User: What surface does this nanobody cover on its target, an EF-hand domain-containing protein from Physalacriaceae?

Target: MPARLLDEEGDITPEFEAALRVMFAKYASPSSNTLSRAQIQQYFLDTNGVPSPDSEIDEIMEFMDIDEDTGNLTFGGFMQIYQLQTENDEAETWKDLEKHGYNRDLQQN

Starting nanobody: QVQLVESGGGSVQAGGSLRLSCAASGSLSSFGGLAWFRQAPGKGREGVAVIFSSILYSDAVKGRFTISQDNAKNTLYLQMNSLKPEDTAMYYCAARKRKSDSDGNSWLFRFDYWGQGTQVTVSS

Modelled complex:
Amino acid sequence: MPARLLDEEGDITPEFEAALRVMFAKYASPSSNTLSRAQIQQYFLDTNGVPSPDSEIDEIMEFMDIDEDTGNLTFGGFMQIYQLQTENDEAETWKDLEKHGYNRDLQQN
Amino acid sequence: QVQLVESGGGSVQAGGSLRLSCAASGSLSSFGGLAWFRQAPGKGREGVAVIFSSILYSDAVKGRFTISQDNAKNTLYLQMNSLKPEDTAMYYCAARKRKSDSDGNSWLFRFDYWGQGTQVTVSS
Repeated sequence: MPARLLDEEGDITPEFEAALRVMFAKYASPSSNTLSRAQIQQYFLDTNGVPSPDSEIDEIMEFMDIDEDTGNLTFGGFMQIYQLQTENDEAETWKDLEKHGYNRDLQQN
Repeated sequence: QVQLVESGGGSVQAGGSLRLSCAASGSLSSFGGLAWFRQAPGKGREGVAVIFSSILYSDAVKGRFTISQDNAKNTLYLQMNSLKPEDTAMYYCAARKRKSDSDGNSWLFRFDYWGQGTQVTVSS
């Protein structure tokens, strides 16, 4: 049985959060623990095979949780993206997880 | 084709309130997402509030604006309180196709249908 990504309330499960933190940490600046616009684009390029439109990142920065000191995306904001994506299209989230080495039990090899 | 028609715009003093409406020609529940955007003269269009499975607000409007929908009336609303001069803009209603209706583009903030806008002017 595949691991659960969202609980009954629609919130990210602890197992999914742990995977997302590993994925986020690959790209985040160590000093701020945030993603700049360029780092988000690198994440999308690696994960989806194409960069996002600029308008997508513009709205991510407008709506998701942002670190006020840097203007960069926090891990909380990264989780917000995945909560929305998973509610809309869970299969797409599993493709992202697989791209980053996770199986259906959220285990890395 | 889906049509979205905004109304409720107007002029108001700073600190005042307005309620915008967006009438849809089809069922609101048939969309994958609903939103209000705004554009001030000489600036780019920016997101104000969205309804996906959850509701999100831009930082500029959090605590002051409330997005809601009435599916029985096929109408999307934006309640705007504590208005500021910087809220002056043309306000647009937008809707996103469900994934099954799209042409394969899955970006979160792609909206397929747009109204013609309603003007909000906030004077100091």

Model: It covers a mostly helical patch where the target's hydrophobic F44, I60, F63, M64, I81 and L84 lie among acidic E56, E59, E62, E87 and D89. Numbering runs sequentially along each chain, with no antibody scheme. Every structure and outcome here is predicted, and nothing is measured.

User: What does L to R at binder position 108 do?

Model: L108 in CDR3 rests against target I81 and L84, and its backbone hydrogen-bonds to E56. Computed binding goes down sharply, so the starting design remains the template, the best so far. No reliable pose emerges, probably because a long, charged side chain suits this hydrophobic spot poorly.

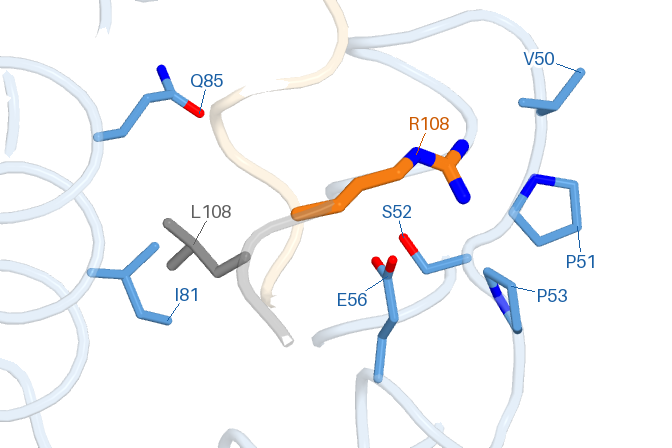
L to R at position 108, with the old side chain gray, the new one orange, and target residues including E56, I81 and Q85 blue. Here and below, any dashes link polar atoms that lie close in one sampled model; the text counts only contacts that most of the models share.

User: And S to T at position 54, with S to D at position 106?

Model: S54 in CDR2 grazes target L84, while S106 in CDR3 has no lasting target contact. Computed binding goes up, and this design becomes the template. T54 still only grazes L84 and D106 finds no steady partner, so the contacts do not explain the gain.

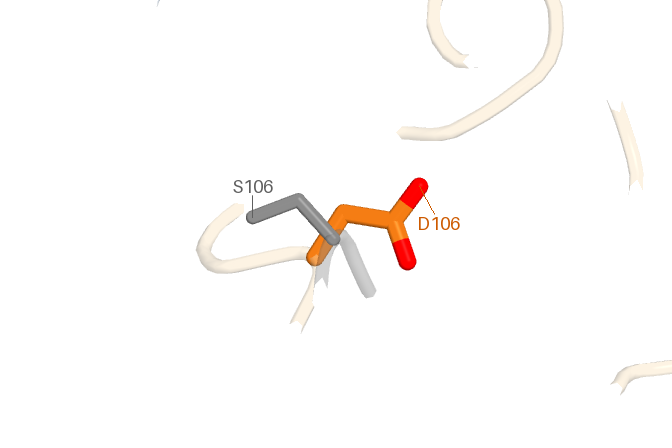
S to D at position 106, with no target residue near enough to draw.

User: What about G to A at position 32 and Y to V at position 57?

Model: G32 in CDR1 brushes target N88, and Y57 in CDR2 brushes target E62 and F63. The pair raises computed binding, and both mutations join the template. A32 still brushes N88, V57 brushes only F63, and binder L56 now meets target L84. That added packing may help, though neither mutation can be credited alone.

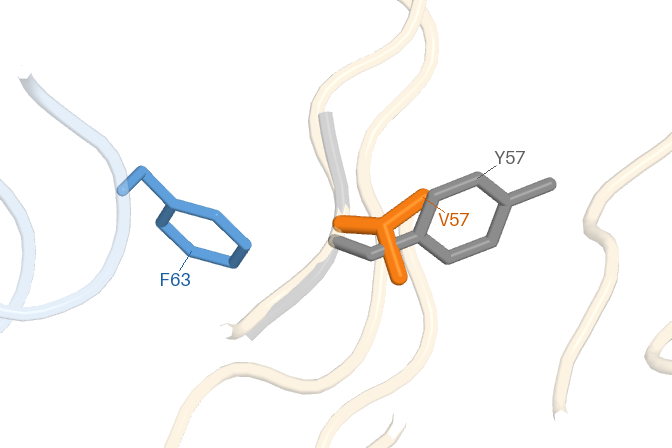
Y to V at position 57, beside target F63.

User: How does L to V at position 108 fare?

Model: The leucine contacts target I81 and L84 and bonds to E56 through its backbone. With valine, computed binding drops steeply, and the template stays. V108 touches target L84 and Q85 but loses I81 and the E56 bond, while binder S53 and L56 lose some packing. Hydrophobicity alone seems insufficient, and leucine's reach and shape probably matter.

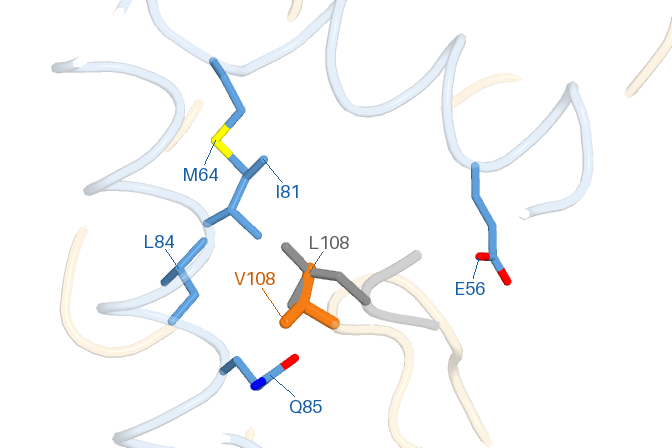
L to V at position 108, with target E56, I81, L84 and Q85.

User: What happens with W to Y at position 107 plus L to Y at position 108?

Model: W107 in CDR3 spreads over target F44, N48, P51, S52, P53 and E56, while L108 meets E56, I81 and L84. Computed binding falls a long way, leaving the template unchanged. The nanobody cannot be placed with confidence. Tyrosine may be too small at the first position, too bulky at the second, or both.

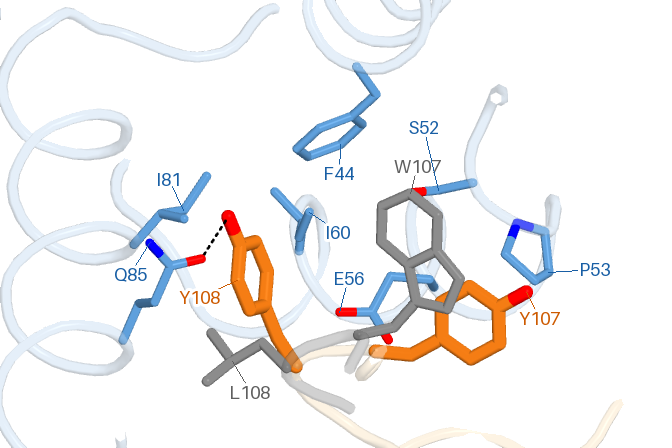
W to Y at position 107 and L to Y at position 108, with target F44, P53, E56 and I81.

User: And W to R at position 107 alone?

Model: The tryptophan covers target F44, N48, E56 and the loop from P51 to P53. This design takes computed binding far down, so the template keeps W107. There is no dependable pose. Despite the acidic E56 nearby, a positive charge apparently cannot replace a broad ring lying against prolines and phenylalanine.

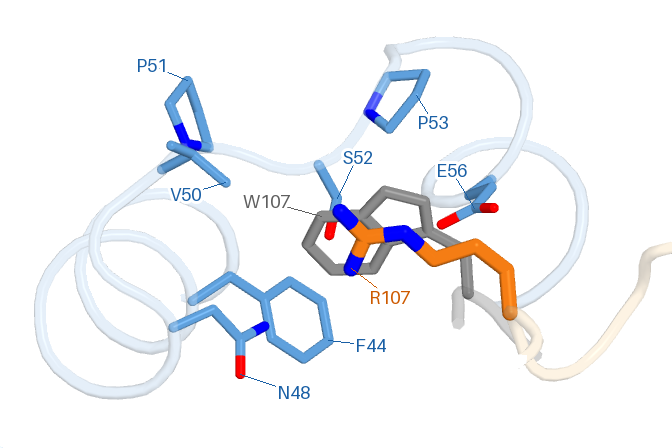
W to R at position 107, with target F44, N48, P51, P53 and E56.

User: What comes of D to E at position 59 and G to F at position 104?

Model: D59 in CDR2 sits near the similarly charged target E68, and G104 in CDR3 skims target E92. Computed binding goes down heavily, and neither mutation is kept. Binder E59 makes a backbone-to-backbone hydrogen bond with target E62, while F104 has no steady contact. Binder S58 and W107 gain contacts, but framework residues F37 and G47 lose theirs with target E59. That loss, or a stiffer loop without glycine, could be responsible.

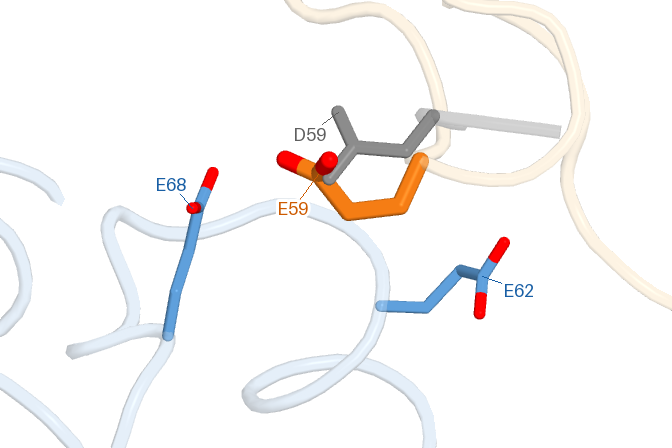
D to E at position 59, with target E62 and E68.

User: How about L to K at position 56 with F to L at position 109?

Model: L56 in CDR2 lies against target F63 and L84. F109 in CDR3 nestles among target E56, E59, I60, F63 and M64, its backbone bonded to E56. The result is a large drop in computed binding, and the template holds. No trustworthy pose remains, and either mutation could disrupt the packing around F63.

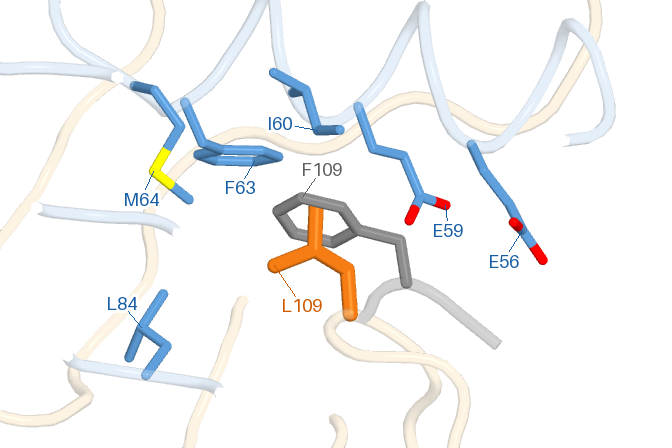
F to L at position 109, with target E56, I60, F63 and M64.

User: What does L to K at position 56 do by itself?

Model: It replaces the leucine touching target F63 and L84. Computed binding again plunges, with no reliable pose, so L56 stays. Lysine is therefore enough to cause a large loss, probably by putting charge against hydrophobic residues. The effect of leucine at position 109 remains unknown.

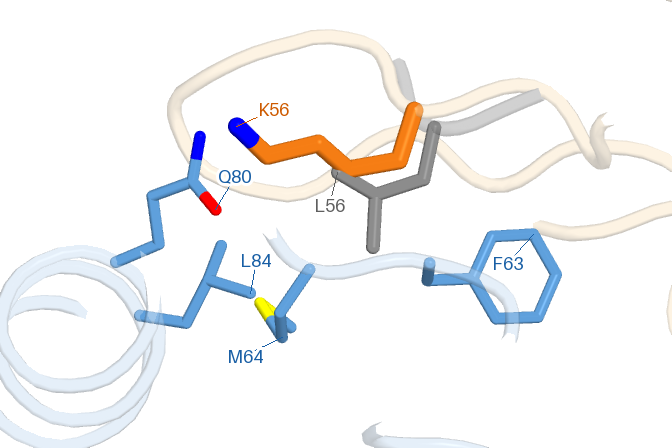
L to K at position 56, with target F63, M64, Q80 and L84.

User: And S to R at position 53?

Model: S53 in CDR2 touches target E87 and hydrogen-bonds to it. Computed binding ends up far below that of the template, which is retained. R53 forms a salt bridge with E87, touches target G10 and bonds to the backbone of E9. Binder S58 and W107 also gain contacts, but F37 and G47 let go of target E59. The long arginine may gain its partners at the expense of the framework's fit.

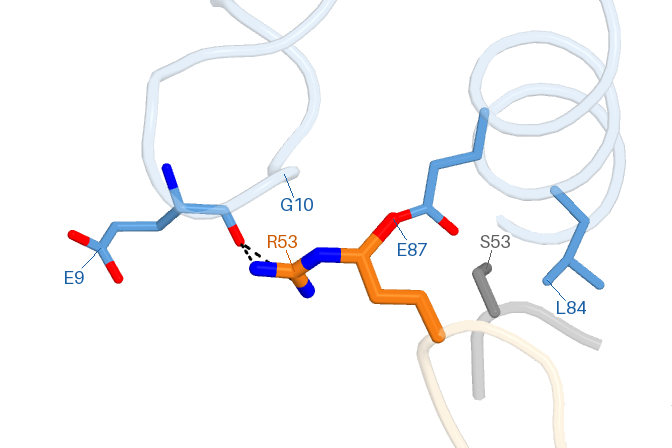
S to R at position 53, with target E9, G10, L84 and E87.

User: What about L to D at position 56 and F to V at position 109?

Model: L56 touches target F63 and L84, and F109 contacts target E56, E59, I60, F63 and M64. Together the mutations send computed binding sharply down, and the template stands. The pose is too uncertain to read. Aspartate brings charge to a hydrophobic patch and valine fills less space than phenylalanine, so either could contribute.

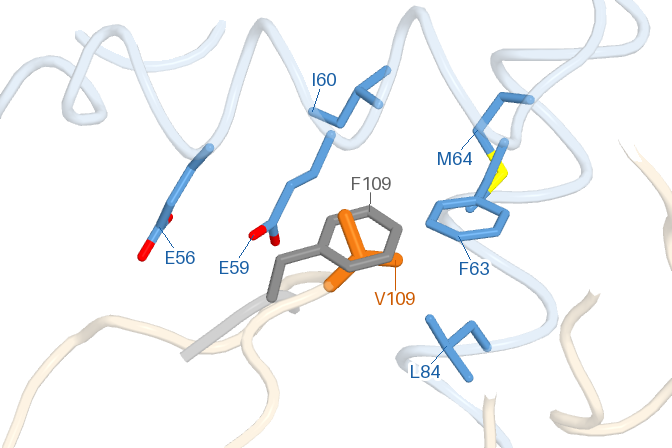
F to V at position 109, with target E56, I60, F63 and M64.

User: How do D to N at position 59 and N to L at position 105 fare?

Model: D59 lies near target E68, and N105 in CDR3 lightly touches target N48 and V50. Computed binding declines greatly, so the design is set aside. N59 hydrogen-bonds to the target backbone at M61, E62 and M64, while L105 skims target E92. The pose shifts, costing the framework its contacts with target E59 and binder S53 its packing against E87, which may outweigh the new bonds.

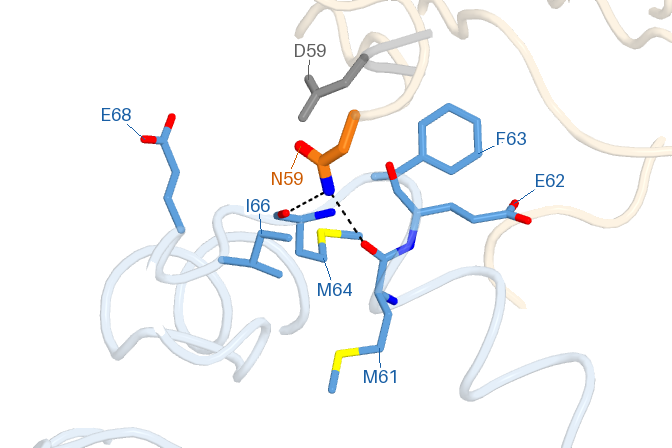
D to N at position 59, with target M61, E62, M64 and E68.

User: What does R to K at position 96 do?

Model: R96 in CDR3 makes only glancing contact with target N88. Computed binding rises, and K96 enters the template. Lysine keeps the charge and the glancing contact, while binder D106 no longer sits close to target D89. Less repulsion between those acids is a possible, indirect reason.

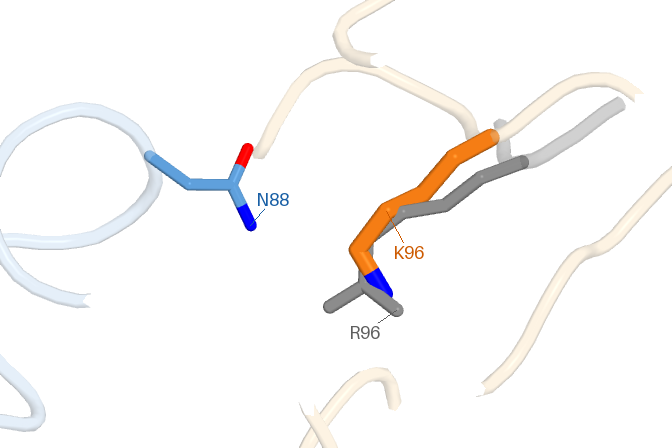
R to K at position 96, beside target N88.

User: And D to K at position 59 with K to N at position 99?

Model: In this template, the backbone of D59 bonds to target E62, and K99 in CDR3 forms a salt bridge with target D89. Computed binding goes down, so neither mutation carries forward. K59 bonds to the target backbone at M61, E62 and M64 and touches I66, but N99 has no steady partner. Binder A60 and W107 gain hydrogen bonds, G47 and S58 lose theirs, and W107 leaves target F44. The missing salt bridge may matter, but its effect is not isolated.

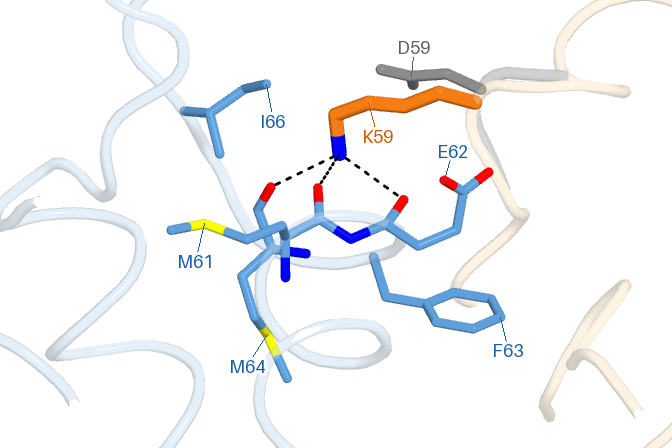
D to K at position 59, with target M61, E62, M64 and I66.

User: What happens with S to T at position 58 and L to Y at position 108?

Model: S58 in CDR2 hydrogen-bonds to target E62, while L108 touches target L84 and bonds to E56. A steep fall in computed binding follows, and the template is unchanged. No convincing pose appears. Crowding by tyrosine would fit the other results at position 108, though threonine may also contribute.

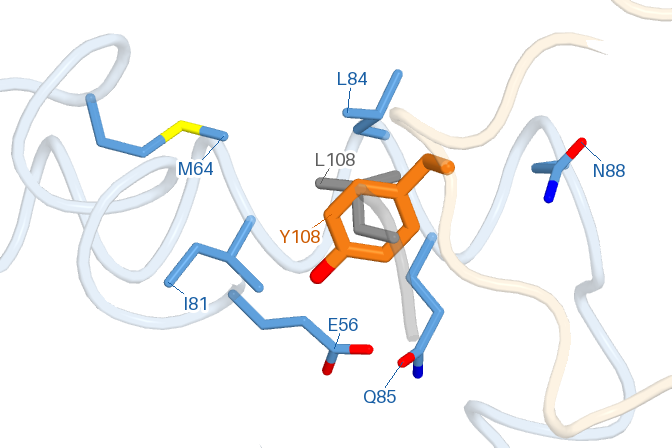
L to Y at position 108, with target E56, I81, L84 and Q85.

User: How about F to P at position 109?

Model: F109 fits against target E56, E59, I60, F63 and M64, with a backbone bond to E56. Proline lowers computed binding greatly, so the template keeps F109. The pose is unreliable, plausibly because proline lacks both the aromatic ring and the backbone NH that can donate a hydrogen bond.

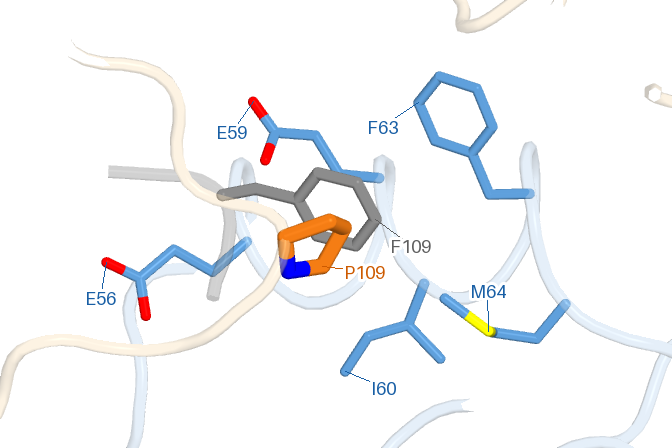
F to P at position 109, with target E56, E59, I60, F63 and M64.

User: Which design comes out best overall?

Model: It is the template carrying G to A at position 32, S to T at position 54, Y to V at position 57, R to K at position 96 and S to D at position 106. Its computed binding is far above the starting design's, and its interface is predicted with confidence.

Final nanobody: QVQLVESGGGSVQAGGSLRLSCAASGSLSSFAGLAWFRQAPGKGREGVAVIFSTILVSDAVKGRFTISQDNAKNTLYLQMNSLKPEDTAMYYCAAKKRKSDSDGNDWLFRFDYWGQGTQVTVSS

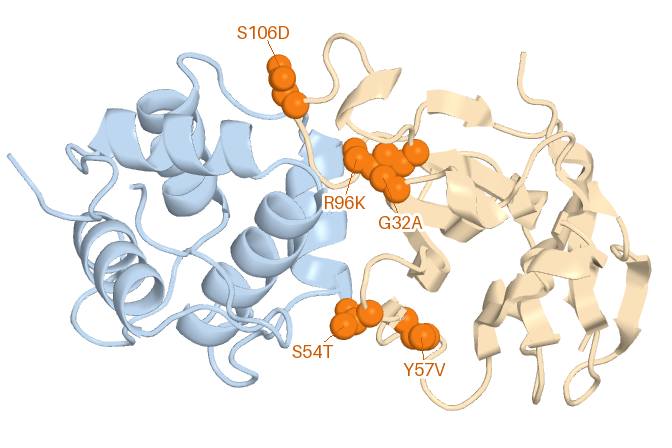
The whole final complex, with the target pale blue, the binder pale orange and side chains that differ from the start as orange spheres.

User: What does this target want from a binder?

Model: The predictions favor a closely fitted hydrophobic center: a broad aromatic W107 over target F44 and the proline-containing loop, L108 against target L84, and F109 against target I60, F63 and M64. The backbones of L108 and F109 also bond to target E56. In CDR2, nonpolar V50, F52 and L56 cover target F63 and L84.

Around that center, the favored design keeps small hydrogen-bonding serines at positions 53 and 58 for target E87 and E62, a positive K99 for target D89, and the G47 backbone bond to target E59. It also keeps D59, although replacements there appear only in paired mutations.

The predictions argue against charge at positions 56, 107 and 108, a shorter side chain at 108, proline at 109 and arginine at 53. Extra polar bonds do not appear to compensate when the framework loses its hold on target E59. The gains in computed binding come from mutations at the margins, where residues touch the target lightly or not at all, with the central side chains preserved.